# Nanobody substitutions against FlaG

The target is flagellar biosynthesis protein FlaG from an unclassified Thermofilum.

Target sequence: MLAYIWIIGYQGTLTQQASAQQLQERIKIEAVGYSGTNLDVYIRNIGDIQVTIDAVYVINPDGSVNNYVSSLGATLTPGQMGTIQVSGVTLTAGNTYVVKVVTAKGTEATYTWTYRT

Starting nanobody, numbered sequentially like the target: DVQLVESGGGLVQPGGSLRLSCAASGRTFSDYAMGWFRQAPGKEREFVVAITSDGSPTDAVSLEGRFTISRDNAKNTVYLQINSLRPEDTAVYYCASIRRRDGVLVIFDDPDTYWGQGTLVTVSS

The two are predicted to dock like this:
Amino acid sequence: MLAYIWIIGYQGTLTQQASAQQLQERIKIEAVGYSGTNLDVYIRNIGDIQVTIDAVYVINPDGSVNNYVSSLGATLTPGQMGTIQVSGVTLTAGNTYVVKVVTAKGTEATYTWTYRT
Amino acid sequence: DVQLVESGGGLVQPGGSLRLSCAASGRTFSDYAMGWFRQAPGKEREFVVAITSDGSPTDAVSLEGRFTISRDNAKNTVYLQINSLRPEDTAVYYCASIRRRDGVLVIFDDPDTYWGQGTLVTVSS
Repeated sequence: MLAYIWIIGYQGTLTQQASAQQLQERIKIEAVGYSGTNLDVYIRNIGDIQVTIDAVYVINPDGSVNNYVSSLGATLTPGQMGTIQVSGVTLTAGNTYVVKVVTAKGTEATYTWTYRT
Repeated sequence: DVQLVESGGGLVQPGGSLRLSCAASGRTFSDYAMGWFRQAPGKEREFVVAITSDGSPTDAVSLEGRFTISRDNAKNTVYLQINSLRPEDTAVYYCASIRRRDGVLVIFDDPDTYWGQGTLVTVSS
């Protein structure tokens, strides 16, 4: 009796978590590329709903912002991929940086990366 | 306009290697970033790796280091070296030119993105 009740409750929780995940924005940073003073960020909508990309930040090892772009207002439908260039980026080889993408609704994706030449 | 032609696909056994080529013609190749994408049957096209116009490859950590991109701007050609091939690597591989605009998100099915017709890689014993 008790084992069945526990199993039924556990299955209910998993079903609710799965349903909530289907309603969430899901974005992925697929890759970054650095050349000159430009960081190219490759972004894909891996979720089931449309997202609007608002900003991309490049974050230094000390947590400060290296540079960013904002107010992009760019829409990715499910499965769509795009690229955005952040200019004026100065990176030092051997340092670890964080790239952060933010949607208009506030969903964040991050990519931690050590720049090497 | 840029025309892209992929080659080098074929049937290969697991654990093998292939080198794909993407020959570009038309306007100046050296002004474009280039990328490789793949599409397995019944699946959506997925990003593999890209390389900047000056030859700096993107970090493709999700591919476990098995995929290496390079370019030869004198030959207008991009290469994809695929090592330790697995059955799940079976797909049509596409080469794409990628034009960037500062401060603008460029969607890959945008009219300014040029695609090749693809080359089939089949990994089976």

All structures and binding effects described here are computational predictions that only experiments could confirm.

Variant 1. R100G and F108L both alter the binder's CDR3, where R100 forms a salt bridge with target D40, and F108 rests against target Y42, M81 and T83. Together they are predicted to boost binding, and this variant becomes the parent sequence. The salt bridge goes, while L108 keeps the packing and backbone hydrogen bond with M81. Binder D102 and G103 gain hydrogen bonds to the backbone of target S87 and Q85, respectively. Smaller side chains may let the loop settle along this strand, though neither substitution can be credited alone.

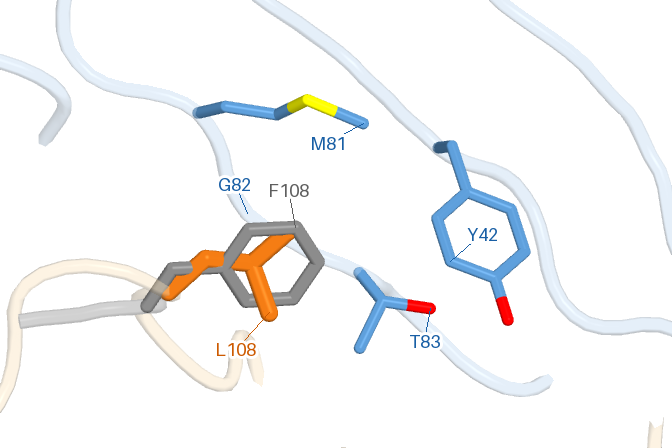
F108L beside target Y42, M81, G82 and T83, with the old side chain gray, the new one orange and target residues blue. Only one of the repeated predictions is pictured each time, with dashes for its possible hydrogen bonds; the text goes by what most predictions agree on, which may be fewer bonds.

Variant 2. T58I changes a CDR2 threonine that lies against target A31, V32, G33 and Y42, and L108Y replaces the CDR3 leucine on target M81. The pair is predicted to diminish binding sharply. No reliable pose emerges, so new contacts cannot be assigned. Since the starting design accommodates phenylalanine at 108, ring size alone is an unlikely explanation; the added hydroxyl or the bulkier residue at 58 could be responsible.

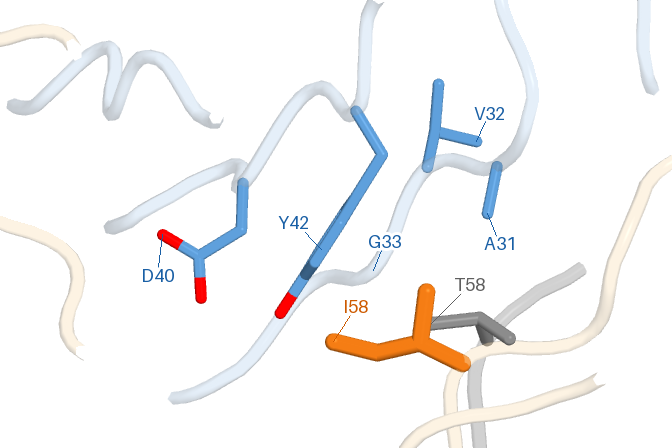
T58I with target A31, V32, G33, D40 and Y42.

Variant 3. R101Y replaces a CDR3 arginine that only grazes target Q85. Predicted binding is essentially unchanged, so the parent sequence stays. Tyrosine makes equally little contact with Q85, and a backbone hydrogen bond from binder D59 to target Y111 disappears. Neither large side chain seems to contribute much to the interface.

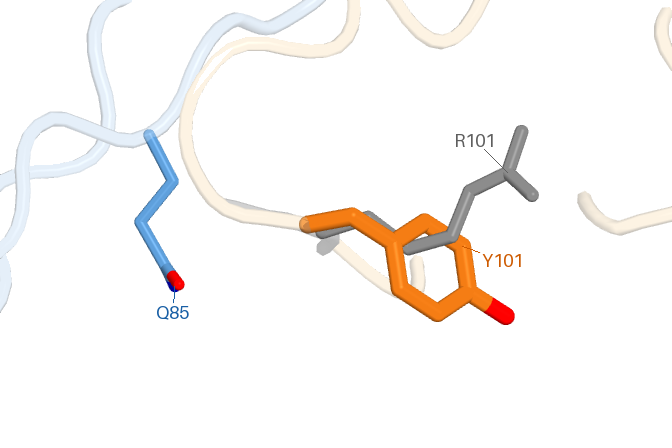
R101Y next to target Q85.

Variant 4. In CDR1, A33L enlarges an alanine at the edge of contact with target Y42. This substitution is predicted to diminish binding and is dropped. Leucine does pack against Y42, so the contacts do not explain the loss. It may crowd the other binder residues gathered around that ring.

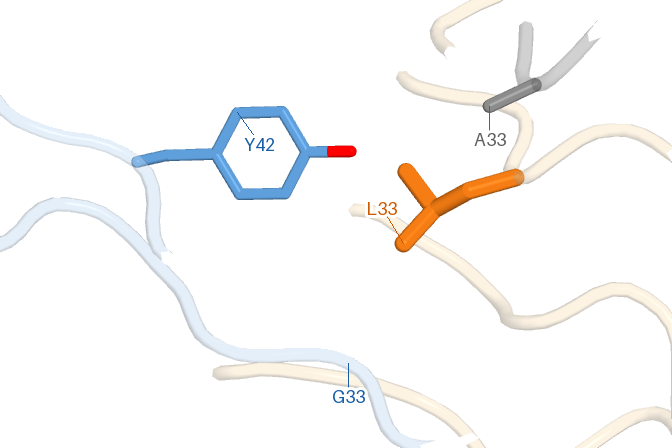
Binder A33L with target G33 and Y42.

Variant 5. V106G removes a CDR3 side chain that leans on target T83, at a position whose backbone also hydrogen-bonds to T83. The change is predicted to diminish binding. The hydrogen bond survives, but the packing is lost, as is the contact between binder T52 and target G33. Valine favors an extended backbone, so it probably steadies this stretch in a way that flexible glycine cannot.

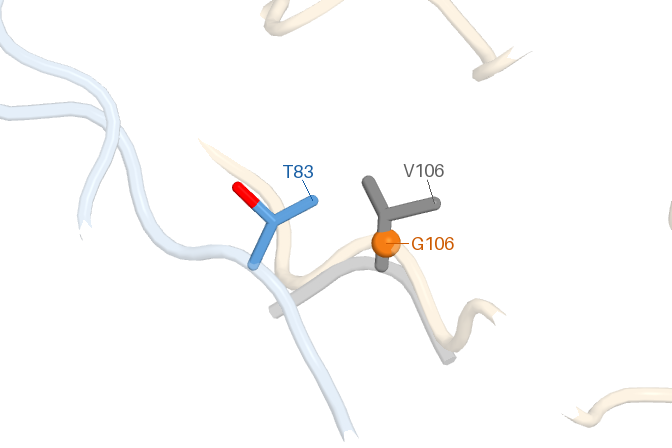
V106G next to target T83.

Variant 6. G103P alters the CDR3 glycine whose backbone hydrogen-bonds with that of target Q85. Proline here is predicted to diminish binding greatly. It only brushes target I84 and Q85, the pose moves, and binder T52 and D54 lose their contacts with target S35. Proline lacks an amide hydrogen and cannot adopt many of glycine's backbone angles, either of which could disrupt the pairing.

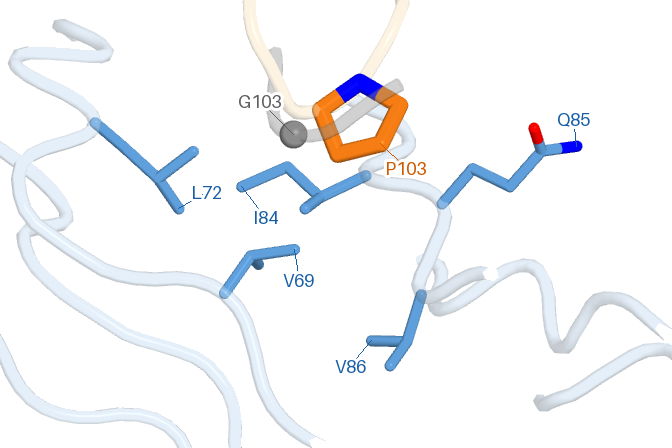
G103P among target V69, L72, I84, Q85 and V86.

Variant 7. I107L rearranges a CDR3 side chain that sits loosely near target T75, L76, Q80, M81 and G82. It is predicted to boost binding and joins the parent sequence. L107 packs against Q80, binder R101 gains a backbone hydrogen bond with target Q85, and framework residue A60 now meets target A31 and Y111. The two isomers are similarly hydrophobic, so the benefit probably comes from shape: leucine branches farther from the backbone and may seat the loop better.

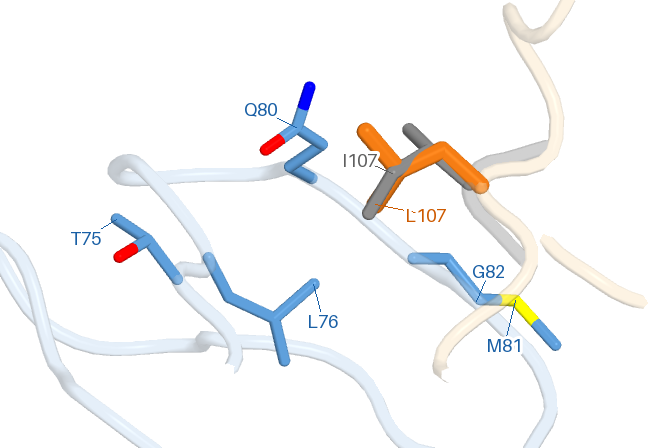
I107L with target T75, L76, Q80, M81 and G82.

Variant 8. I98V trims one carbon from a CDR3 residue that packs against target Y42. The shorter side chain is predicted to diminish binding, so I98 stays. Valine still reaches Y42, but binder A60 loses its packing on target A31, and binder R101 loses its backbone bond to target Q85. Isoleucine may fill this space more completely and help hold the binder in position.

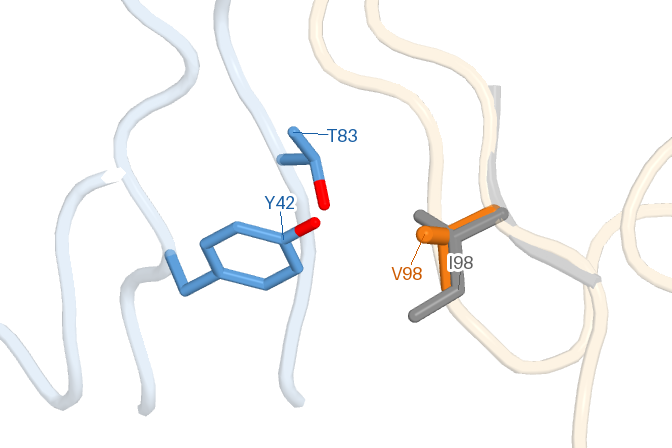
I98V near target Y42 and T83.

Variant 9. G103V and V106S change two CDR3 residues that pair through their backbones with target Q85 and T83, respectively. This combination is predicted to diminish binding severely. S106 keeps its hydrogen bond, but V103 does not, and the binder shifts, losing contacts with target E30, S35 and Y111. The resemblance to G103P suggests that position 103 needs glycine, although serine at 106 may share the blame.

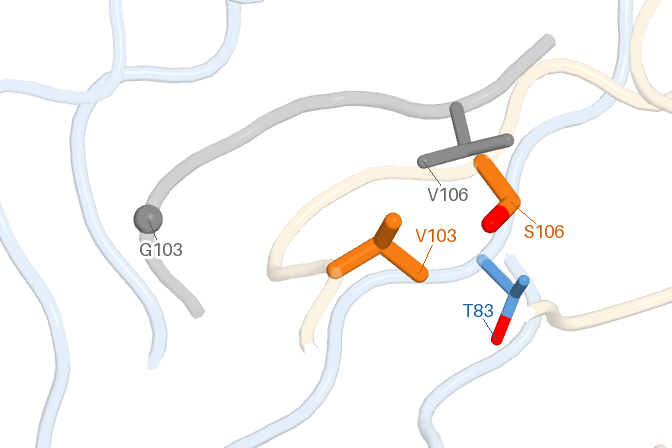
G103V and V106S with target T83, the old binder laid onto the new pose.

Variant 10. D59L replaces a CDR2 aspartate that hydrogen-bonds to target V32 and Y111 and lies against W113. L105H replaces a CDR3 leucine nestled among target A74, L76, G82 and I84. Together they are predicted to diminish binding by a wide margin. L59 retains the V32 backbone bond and W113 contact but loses the Y111 bond. H105 gives up the packing and makes a backbone bond with target T83, while binder V104 moves onto A74 and I84. Each substitution plausibly mismatches its surroundings, one removing a hydrogen-bond acceptor and the other bringing polarity to a hydrophobic patch.

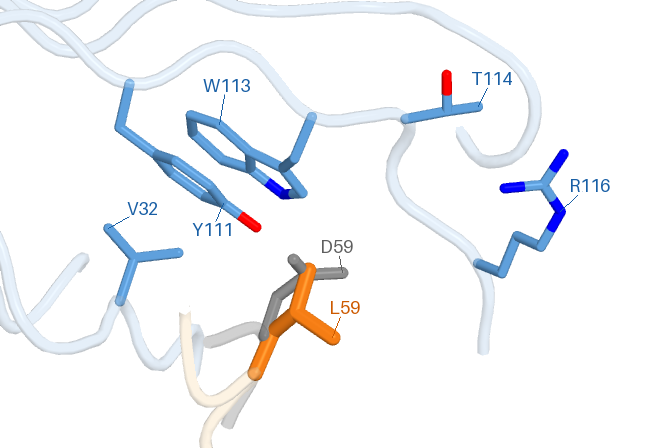
D59L with target V32, Y111, W113, T114 and R116.

Variant 11. S53R changes a CDR2 serine that scarcely reaches target S35, and G100D changes a CDR3 glycine whose backbone hydrogen-bonds to target Q85. The two are predicted to diminish binding strongly. R53 finds no stable partner, D100 lies close to target D40, and binder R101 loses its backbone bond to Q85. Repulsion between the two aspartates is a likely cause, though its effect is not isolated.

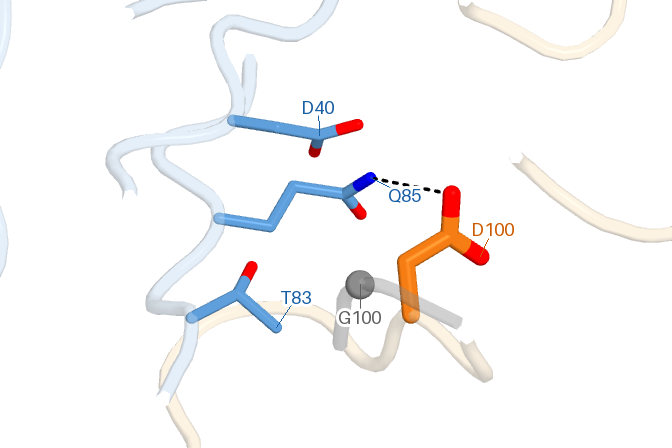
G100D near target D40, T83 and Q85.

Variant 12. R99Y and G103V both fall in CDR3, where R99 lightly contacts target T83 and G103 pairs with the backbone of target Q85. This variant is predicted to diminish binding drastically. Its pose is too uncertain for contacts to be read. Every replacement of G103 has accompanied a large predicted loss, so valine is a reasonable suspect, and the effect of Y99 remains unknown.

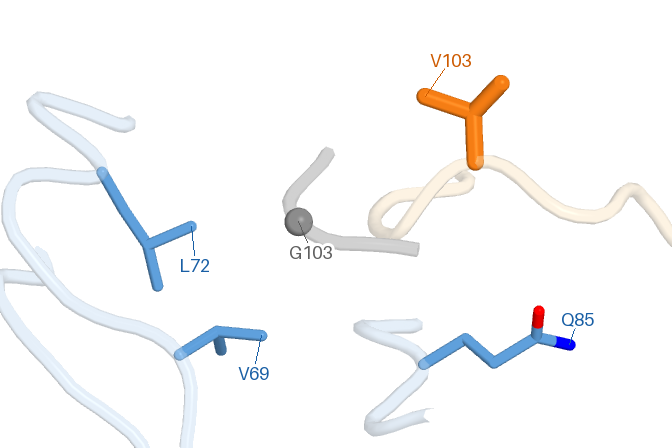
G103V with target V69, L72 and Q85, the variant laid onto the earlier design's pose.

Variant 13. T52R replaces a CDR2 threonine resting on target G33 and S35, while R101N replaces the CDR3 arginine whose backbone bonds with target Q85. The pair is predicted to diminish binding substantially. R52 forms a salt bridge with target D40 but leaves G33, N101 lacks the backbone bond, and binder A60 loses its contacts with target A31 and Y111. Arginine may be too long for this close approach, although asparagine could also contribute. A new salt bridge does not guarantee a better interface.

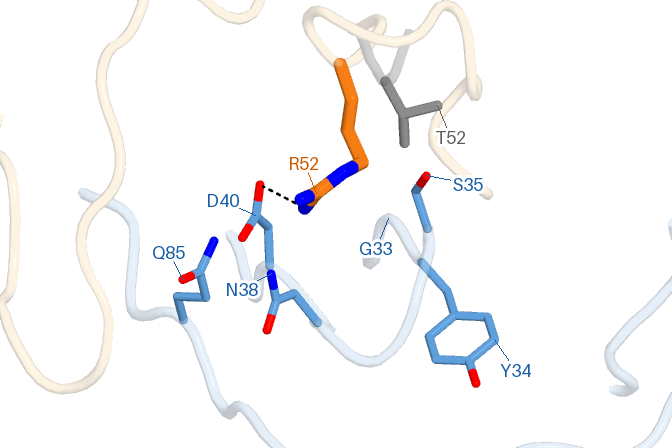
T52R among target G33, Y34, S35, N38, D40 and Q85.

Variant 14. A50D puts a charge on a small CDR2 residue that packs against target Y42. This single substitution is predicted to diminish binding heavily. D50 hydrogen-bonds to Y42 but sits near target D40, and the binder moves, losing packing on target E30, G33 and S35. Charge repulsion and the cost of shielding a carboxylate from water probably outweigh the new bond.

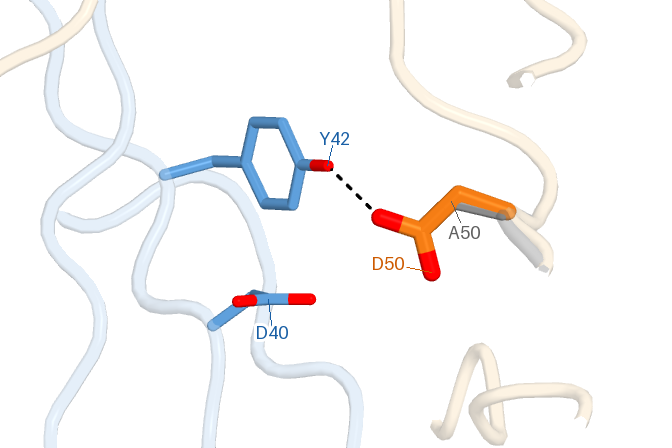
A50D with target D40 and Y42, the old binder laid onto the new pose.

Variant 15. D102S shortens a CDR3 aspartate that hydrogen-bonds to target Q85 and to both the side chain and backbone of target S87. Binding is predicted to stay about level, and the parent sequence keeps D102. Serine preserves the Q85 bond and one bond to S87. A small polar group appears sufficient here, with no need for a negative charge.

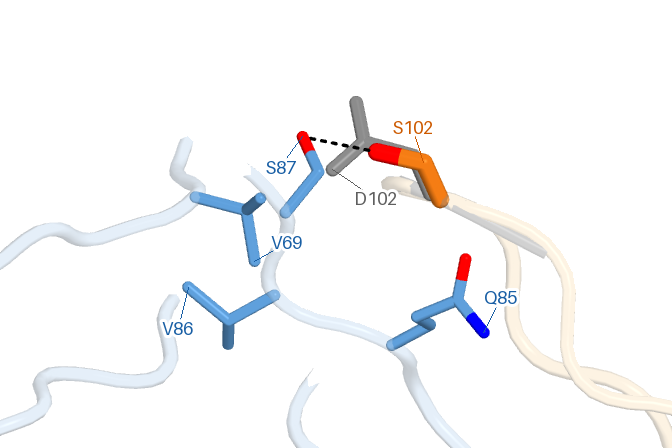
D102S near target V69, Q85, V86 and S87.

Variant 16. R101V replaces the CDR3 arginine that shares a backbone hydrogen bond with target Q85. Valine is predicted to boost binding and is carried forward. It makes only faint contact with Q85 and lacks that bond, so the contacts do not account for the gain. Its compact, beta-branched side chain may favor a useful loop shape, which tyrosine and asparagine would not enforce in the same way.

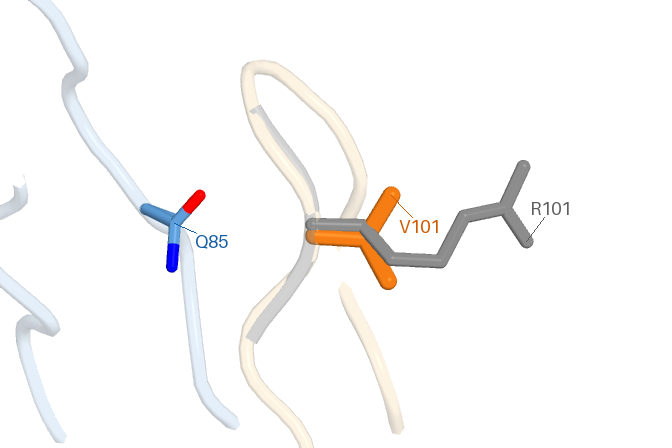
R101V next to target Q85.

The best design is variant 16, which carries R100G, R101V, I107L and F108L and is predicted to bind far better than the starting nanobody.

Final sequence: DVQLVESGGGLVQPGGSLRLSCAASGRTFSDYAMGWFRQAPGKEREFVVAITSDGSPTDAVSLEGRFTISRDNAKNTVYLQINSLRPEDTAVYYCASIRGVDGVLVLLDDPDTYWGQGTLVTVSS

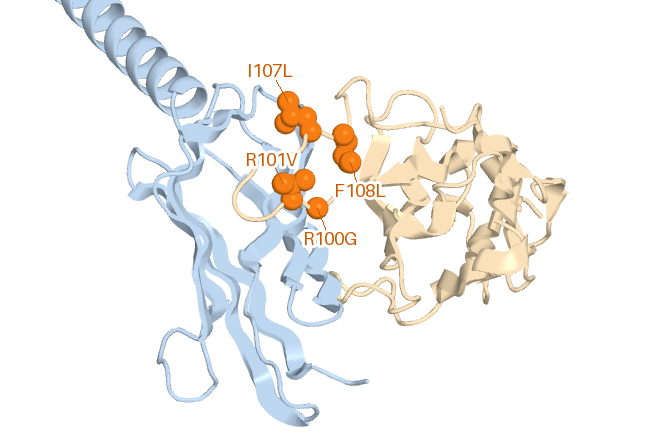
The whole final complex, with the target pale blue, the binder pale orange and side chains that differ from the start shown as orange spheres.

Against this target, the predictions favor a CDR3 that runs along the strand from target Q80 to S87, with backbone hydrogen bonds from binder L108, V106 and G103 to target M81, T83 and Q85. They favor glycine at binder position 103, valine at 101 and 106, and leucine at 107 against target Q80. Binder L105 covers the hydrophobic patch formed by target A74, L76 and I84, while aspartate or serine at 102 serves for target S87. Glycine at 100 and leucine at 108 are supported as a pair.

On the neighboring strands, the predictions favor close nonpolar packing around target Y42 from binder F47, A50 and I98, with alanine preferred over leucine at binder position 33. The best design also keeps compact threonines at 52 and 58 against the target's A31 to S35 stretch, and aspartates at 54 and 59 that hydrogen-bond to target S35 and Y111.

The predictions argue against acidic side chains near target D40, against replacing binder G103, and against trimming binder I98 or V106. They give no reason to pursue a salt bridge to D40 at the expense of close packing and backbone pairing.